Scientist: The target is a THAP4-like heme-binding beta-barrel domain-containing protein from Bacteroidota: MKRLQGIHKAHIPNPALNELGKLVGQWTTASTHPAVPNKVLAGKSSFEWIEGGAFLKWYLEVEEEGFPVGIGIFGSDDATGELFMLYFDERKISRKYEVSVNGNVVKWWRNVSGFSQRYSWTIKGDGNTILGKGELCEDGETWGKDLDQTFTRVK

The starting nanobody, numbered sequentially along its chain, is: AVQLQASGGGFVQPGGSLRLSCAASGFTLRFYPVGWFRQAPGKEREFVSAIDDEEDSTYYADSVKGRFTISRDNSKNTVYLQMNSLRAEDTATYYCARIYPFFFLIPGNEGSYDVWGQGTQVTVSS

Colleague: However plausible, the structures and binding effects here are all predicted rather than measured.

Scientist: The first candidate is Y32L, in the binder's CDR1. Tyr32 rests against target Phe115 and hydrogen-bonds to Glu138. What does leucine do?

Colleague: It is predicted to weaken binding, so the start remains our reference, the best design so far. Leucine cannot be placed reliably, so blaming the missing ring or hydroxyl is an inference.

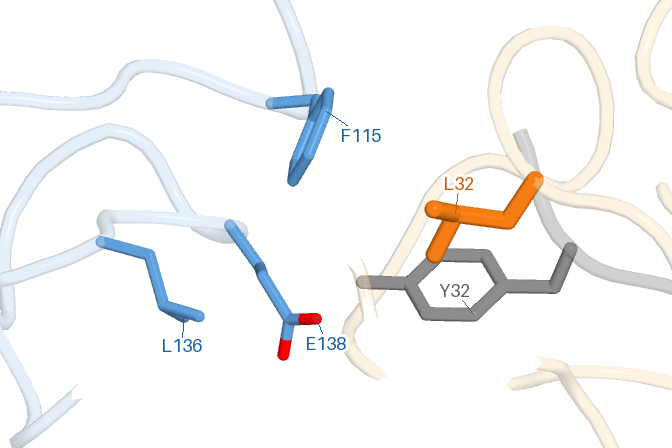
Y32L, with the old side chain gray, the new one orange, and target Phe115, Leu136 and Glu138 blue. Throughout, dashed lines are the polar contacts of just the one model drawn; some don't hold up in repeat predictions, and the text doesn't count them.

Scientist: What about F104K in CDR3? Phe104 touches target Gly66, Phe67, Pro68, Glu90 and Arg91, and its backbone hydrogen-bonds to that of Gly66.

Colleague: Predicted binding is improved, and this becomes the reference. Lysine keeps those contacts and adds a salt bridge to target Glu90. Its long stem probably substitutes for the ring while its positive tip pairs with the acid.

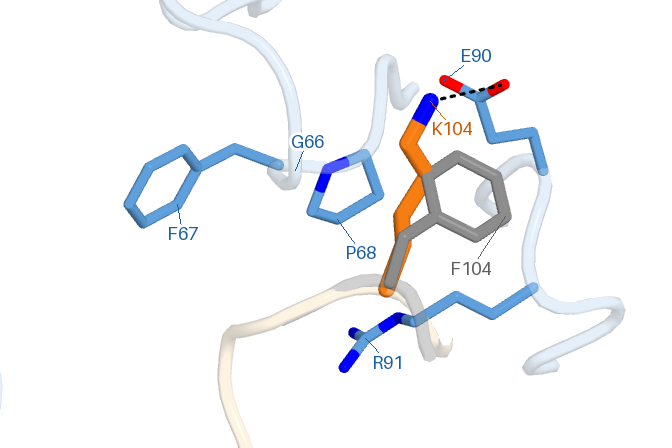
F104K among target Gly66, Phe67, Pro68, Glu90 and Arg91.

Scientist: And F27V, where the binder's phenylalanine only grazes target Glu138?

Colleague: Predicted binding is essentially unchanged, so Phe27 stays. Valine settles against Glu138, but binder Lys104 and Ile106 lose touch with target Arg91 and Gly66, respectively. These shifts may cancel out.

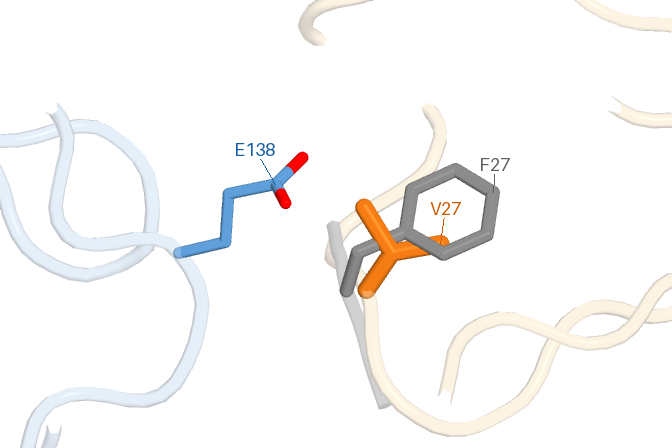
F27V beside target Glu138.

Scientist: K104H replaces the lysine paired with target Glu90. How does histidine compare?

Colleague: Predicted affinity is lower. Histidine keeps the packing and hydrogen-bonds to target Glu90 and the Phe67 backbone, but the salt bridge is gone. A mostly neutral ring seems a poor substitute for a positive charge.

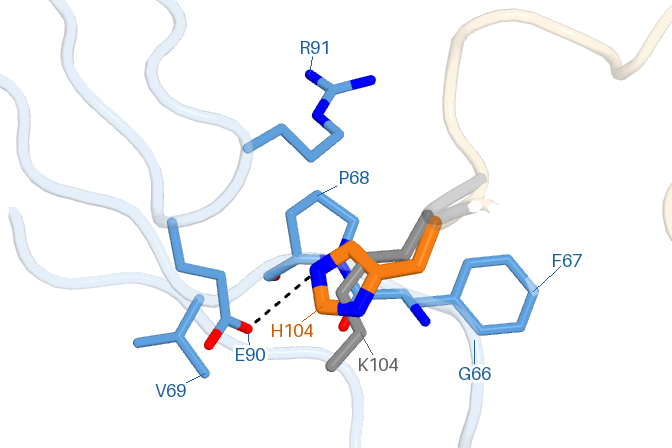
K104H near target Gly66, Phe67, Glu90 and Arg91.

Scientist: Next is F31L. Binder Phe31 lies against the target loop carrying Val112, Gly114 and Phe115.

Colleague: Predicted binding is greatly reduced. The leucine's placement is too uncertain to read contacts from, though a broad, flat ring plausibly covers this loop better.

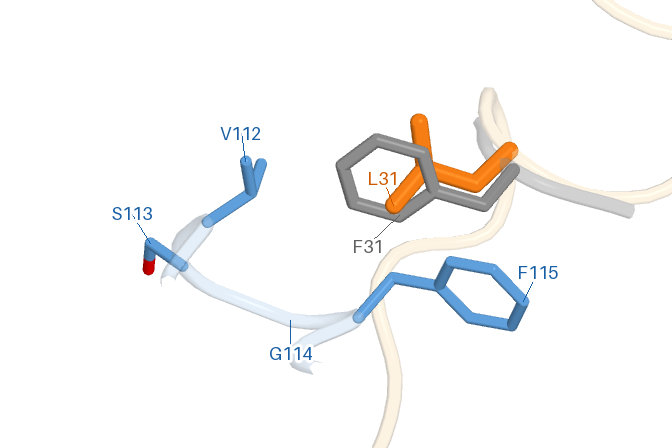
F31L at the target loop from Val112 to Phe115.

Scientist: What about E55D in CDR2 together with S112Y in CDR3? Neither original residue contacts the target consistently.

Colleague: The pair is predicted to boost binding, and both join Lys104 in the reference. Binder Asp55 forms a salt bridge with target Lys92. Binder Tyr112 reaches target Val36, Glu64 and Gly66, hydrogen-bonding to Glu64 and the Gly66 backbone. Binder Glu54 also meets target Ile93, although binder Phe103 and Lys104 leave target Phe67. The wider interface probably helps, but neither mutation can be credited alone.

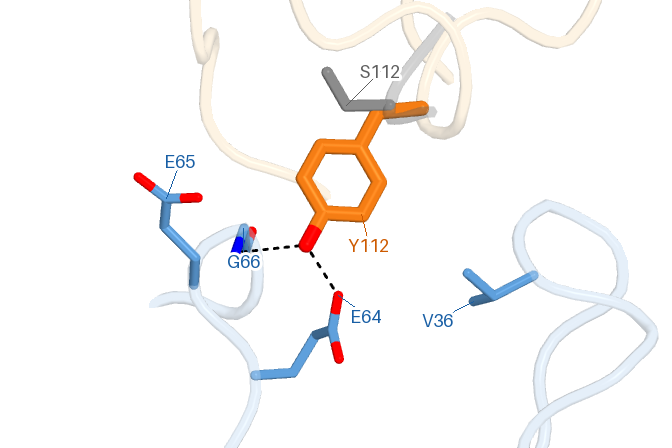
S112Y beside target Val36, Glu64, Glu65 and Gly66.

Scientist: F31L comes up again on this new reference, where Phe31 still covers target Val112, Gly114 and Phe115. What happens here?

Colleague: It is predicted to be harmful, though less severely than before. Leucine reaches only Phe115, supporting the idea that the ring spans more of the loop.

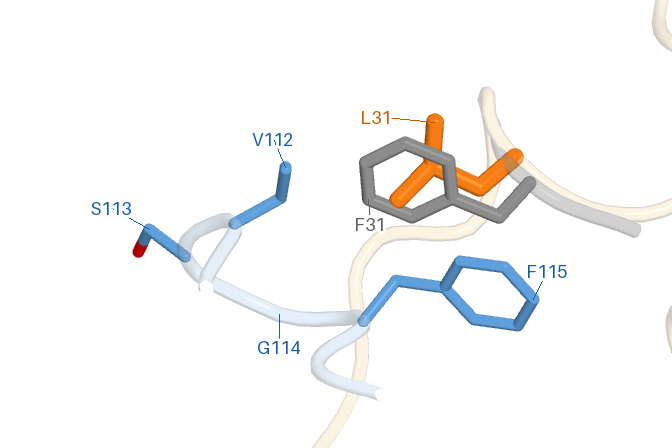
F31L with target Val112, Ser113, Gly114 and Phe115.

Scientist: Binder Phe103 sits against target His33, Ala35, Val36 and Gly66. How does F103Q fare?

Colleague: It is predicted to diminish binding. Glutamine trades those partners for target Phe67, and binder Tyr112 loses its hydrogen bond to target Glu64. A polar amide likely suits this largely nonpolar patch poorly.

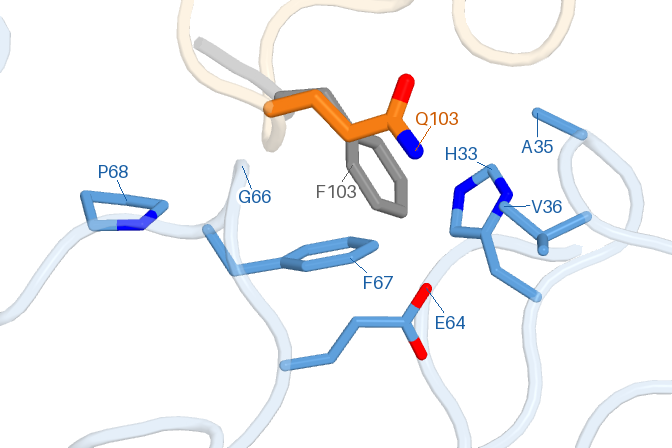
F103Q among target His33, Ala35, Val36, Gly66 and Phe67.

Scientist: And K104A? Besides its packing and its salt bridge to target Glu90, the lysine now hydrogen-bonds to the target's Glu65 backbone.

Colleague: Predicted binding is reduced. Alanine retains only the backbone bond to target Gly66 and contact with Arg91, suggesting that side-chain reach and charge both matter.

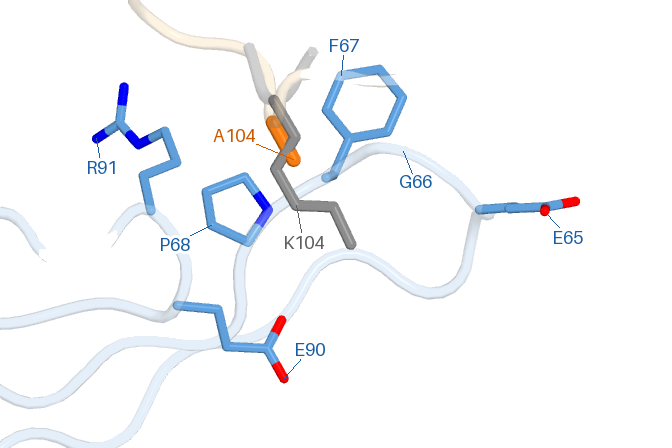
K104A near target Glu65, Gly66, Glu90 and Arg91.

Scientist: The next candidate combines Y32P and F102Y. Tyr32 engages target Phe115 and Glu138, while Phe102 touches target His33, Phe67 and Leu147 and bonds through its backbone to Arg91.

Colleague: Together they are predicted to weaken binding. Proline makes no lasting contact, and neighbouring Phe31 slips off target Val112 and Gly114. Tyr102 loses target His33 but keeps the other partners. Disruption of CDR1 is a plausible cause, though the added hydroxyl could also contribute.

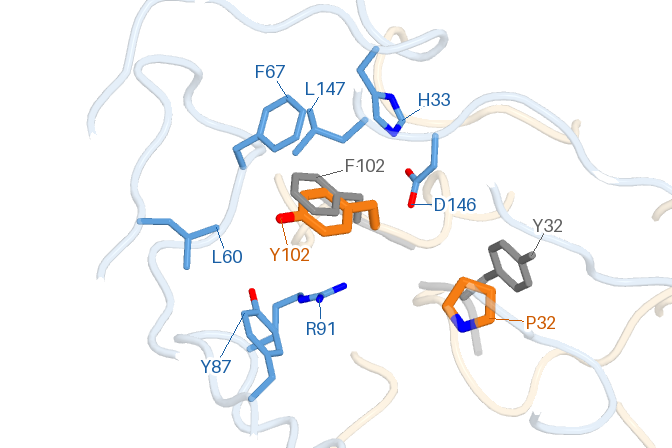
F102Y and Y32P, with target His33, Phe67, Arg91 and Leu147.

Scientist: How about T28S with Y112H? Binder Thr28 just brushes target Gly114, while binder Tyr112 engages target Val36, Glu64 and Gly66.

Colleague: Predicted affinity is lower with this pair. Ser28 has no stable partner, and His112 only hydrogen-bonds to the target's Glu65 backbone. Losing tyrosine's contacts is the likelier cause, but it is not isolated.

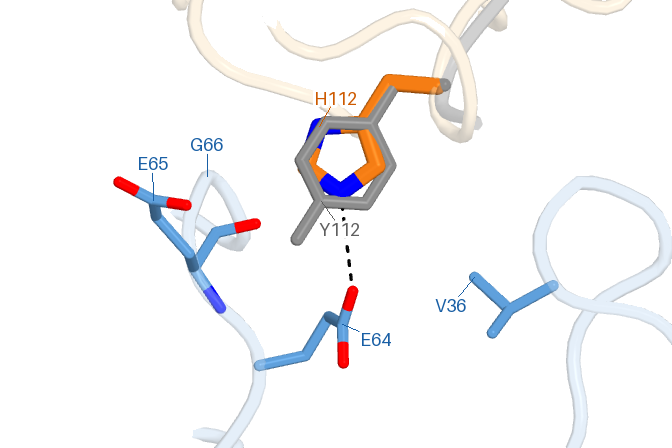
Y112H beside target Val36, Glu64, Glu65 and Gly66.

Scientist: Then come Y32W and K104R, replacing the tyrosine bonded to target Glu138 and the lysine paired with target Glu90.

Colleague: That combination is predicted to be harmful. Tryptophan touches target Phe115, Leu136 and Glu138 without the hydrogen bond. Arginine, despite its charge, makes no salt bridge here. Either loss could be responsible.

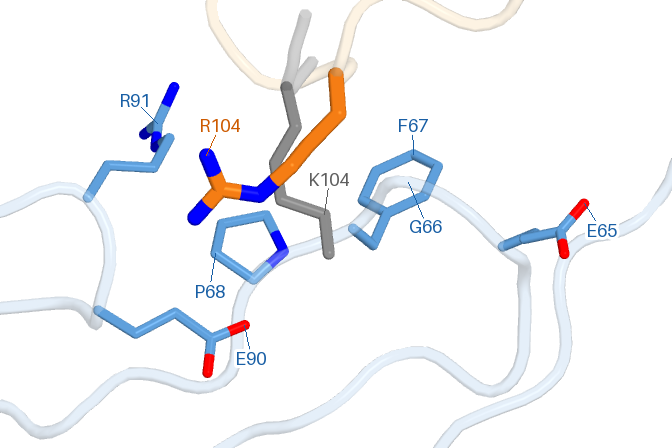
K104R near target Glu65, Gly66, Glu90 and Arg91.

Scientist: Binder Asp52 has a salt bridge to target Lys92. What does D52N do?

Colleague: It is predicted to be harmless, with no clear gain, so the reference keeps Asp52. Asparagine has no steady contact. Perhaps binder Asp55 already satisfies that lysine.

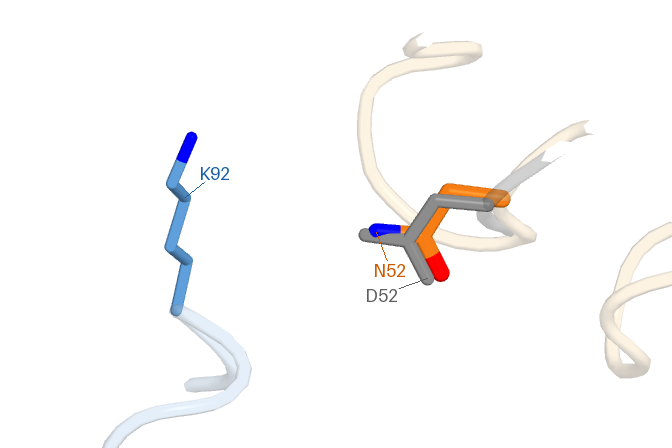
D52N beside target Lys92.

Scientist: And Y32H with N109G? Tyr32 meets target Phe115 and Glu138, while binder Asn109 only skims target Glu65.

Colleague: Predicted binding is reduced. Histidine keeps the Glu138 hydrogen bond but loses Phe115, and glycine makes no stable contact. The hydrogen bond alone may be insufficient, though glycine could also loosen CDR3.

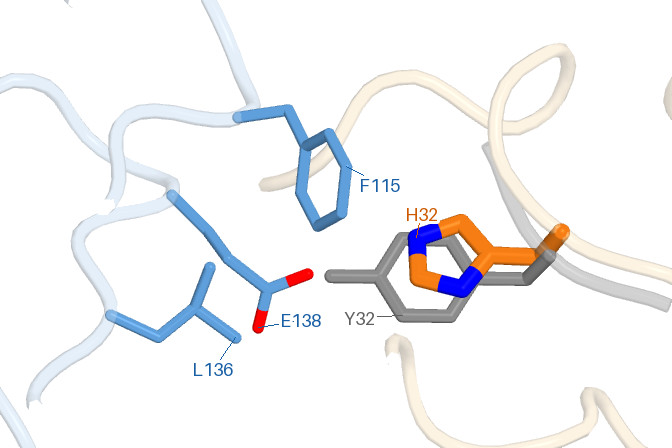
Y32H with target Phe115, Leu136 and Glu138.

Scientist: F103I replaces the ring lying against target His33, Ala35, Val36 and Gly66. What is the result?

Colleague: Predicted affinity is higher, and Ile103 enters the reference. It exchanges target Val36 for Phe67 while keeping the rest. Binder Tyr100 and Pro101 switch hydrogen bonds to the target's Pro34 backbone and His33, respectively, and binder Lys104 regains target Phe67. A compact, branched hydrophobe may let CDR3 seat better.

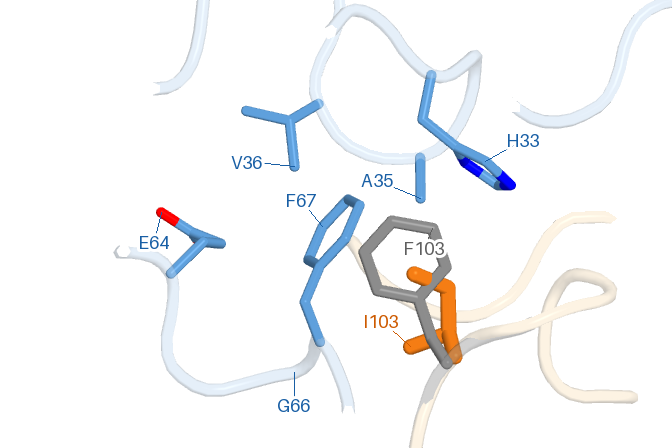
F103I among target His33, Ala35, Val36, Gly66 and Phe67.

Scientist: What about F102I next door? Phe102 now contacts target His33, Phe67, Pro68 and Leu147.

Colleague: This mutation is predicted to diminish binding. Isoleucine gains a backbone hydrogen bond to target Arg91 but loses Pro68, and binder Pro101 and Ile103 let go of target His33. The ring may both fill this site and position its neighbours.

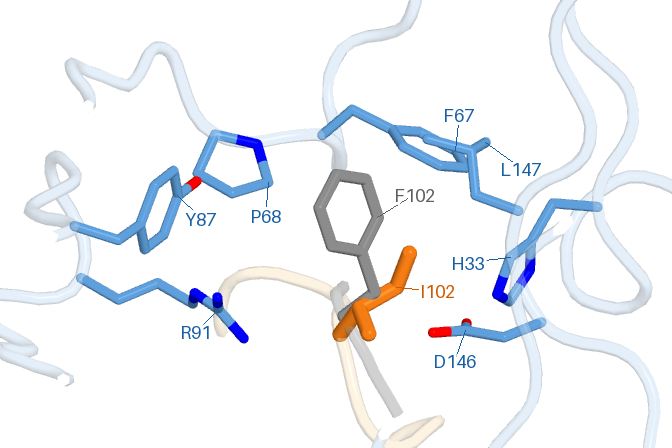
F102I among target His33, Phe67, Pro68, Arg91 and Leu147.

Scientist: Now I103L with K104R. Ile103 touches target His33, Ala35, Gly66 and Phe67, and Lys104 still pairs with target Glu90.

Colleague: These are predicted to weaken binding. Leucine keeps only Phe67, and binder Tyr100 loses its bond to target Pro34. Arginine preserves the salt bridge this time, so leucine's different branching is a reasonable suspect, though the effects cannot be separated.

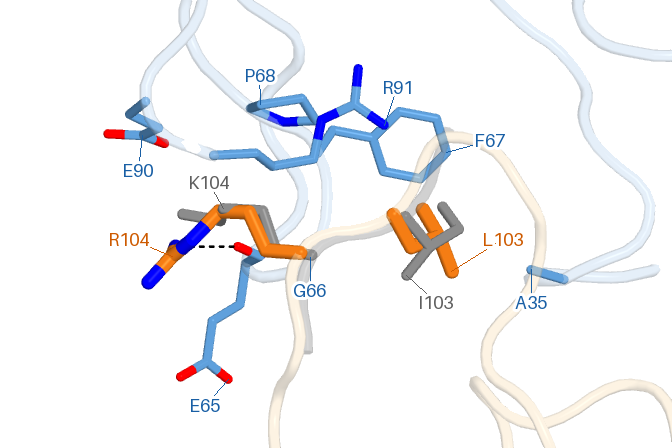
K104R and I103L, with target Ala35, Gly66, Phe67 and Glu90.

Scientist: How does P101A fare? The proline touches target Leu136, and its backbone hydrogen-bonds to target His33.

Colleague: Predicted binding is about the same, so Pro101 stays. Alanine keeps the backbone bond and leans on target Phe115 instead, suggesting that the proline ring is dispensable.

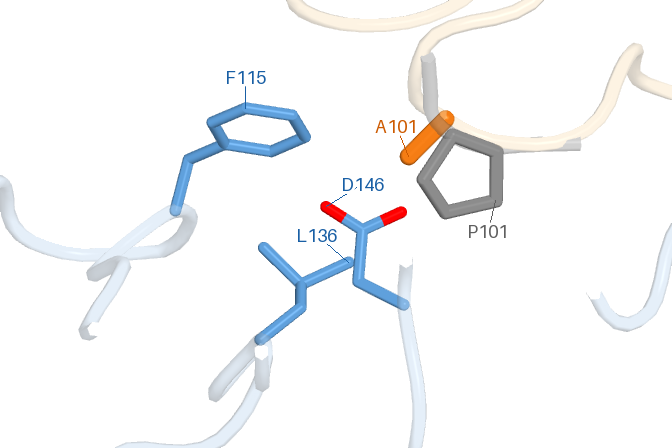
P101A near target Phe115, Leu136 and Asp146.

Scientist: Which candidate is best overall?

Colleague: The one carrying E55D, F103I, K104 in place of phenylalanine, and S112Y. Its modelled interface is confident, and its predicted binding is greatly improved over the start: AVQLQASGGGFVQPGGSLRLSCAASGFTLRFYPVGWFRQAPGKEREFVSAIDDEDDSTYYADSVKGRFTISRDNSKNTVYLQMNSLRAEDTATYYCARIYPFIKLIPGNEGYYDVWGQGTQVTVSS

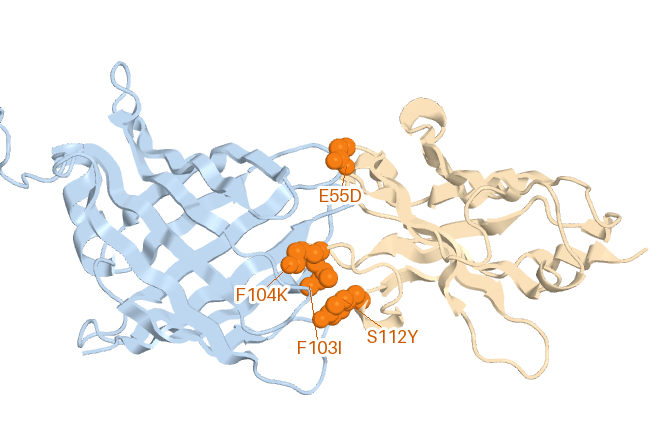
The final complex, with the target pale blue, the binder pale orange, and side chains that differ from the start as orange spheres.

Scientist: So what does this target want from a binder?

Colleague: The predictions favor a CDR3 that fits closely between the target loops around His33 and Phe67. That means phenylalanine at binder position 102, isoleucine at 103, and lysine at 104 to reach target Glu90. In CDR1, they favor Phe31 across the target's Val112 to Phe115 loop, and Tyr32 to combine packing on target Phe115 with a hydrogen bond to Glu138. Binder Tyr112 near target Glu64 and binder Asp55 near target Lys92 are favored as a pair. Binder Arg98, paired with target Glu138, and binder Tyr100 also sit in the interface, but no candidate varies them.

Binder positions 27, 52 and 101 tolerate the substitutions tried. The predictions argue against aliphatic replacements for the rings at 31, 32 and 102, a polar amide at 103, and an uncharged residue at 104.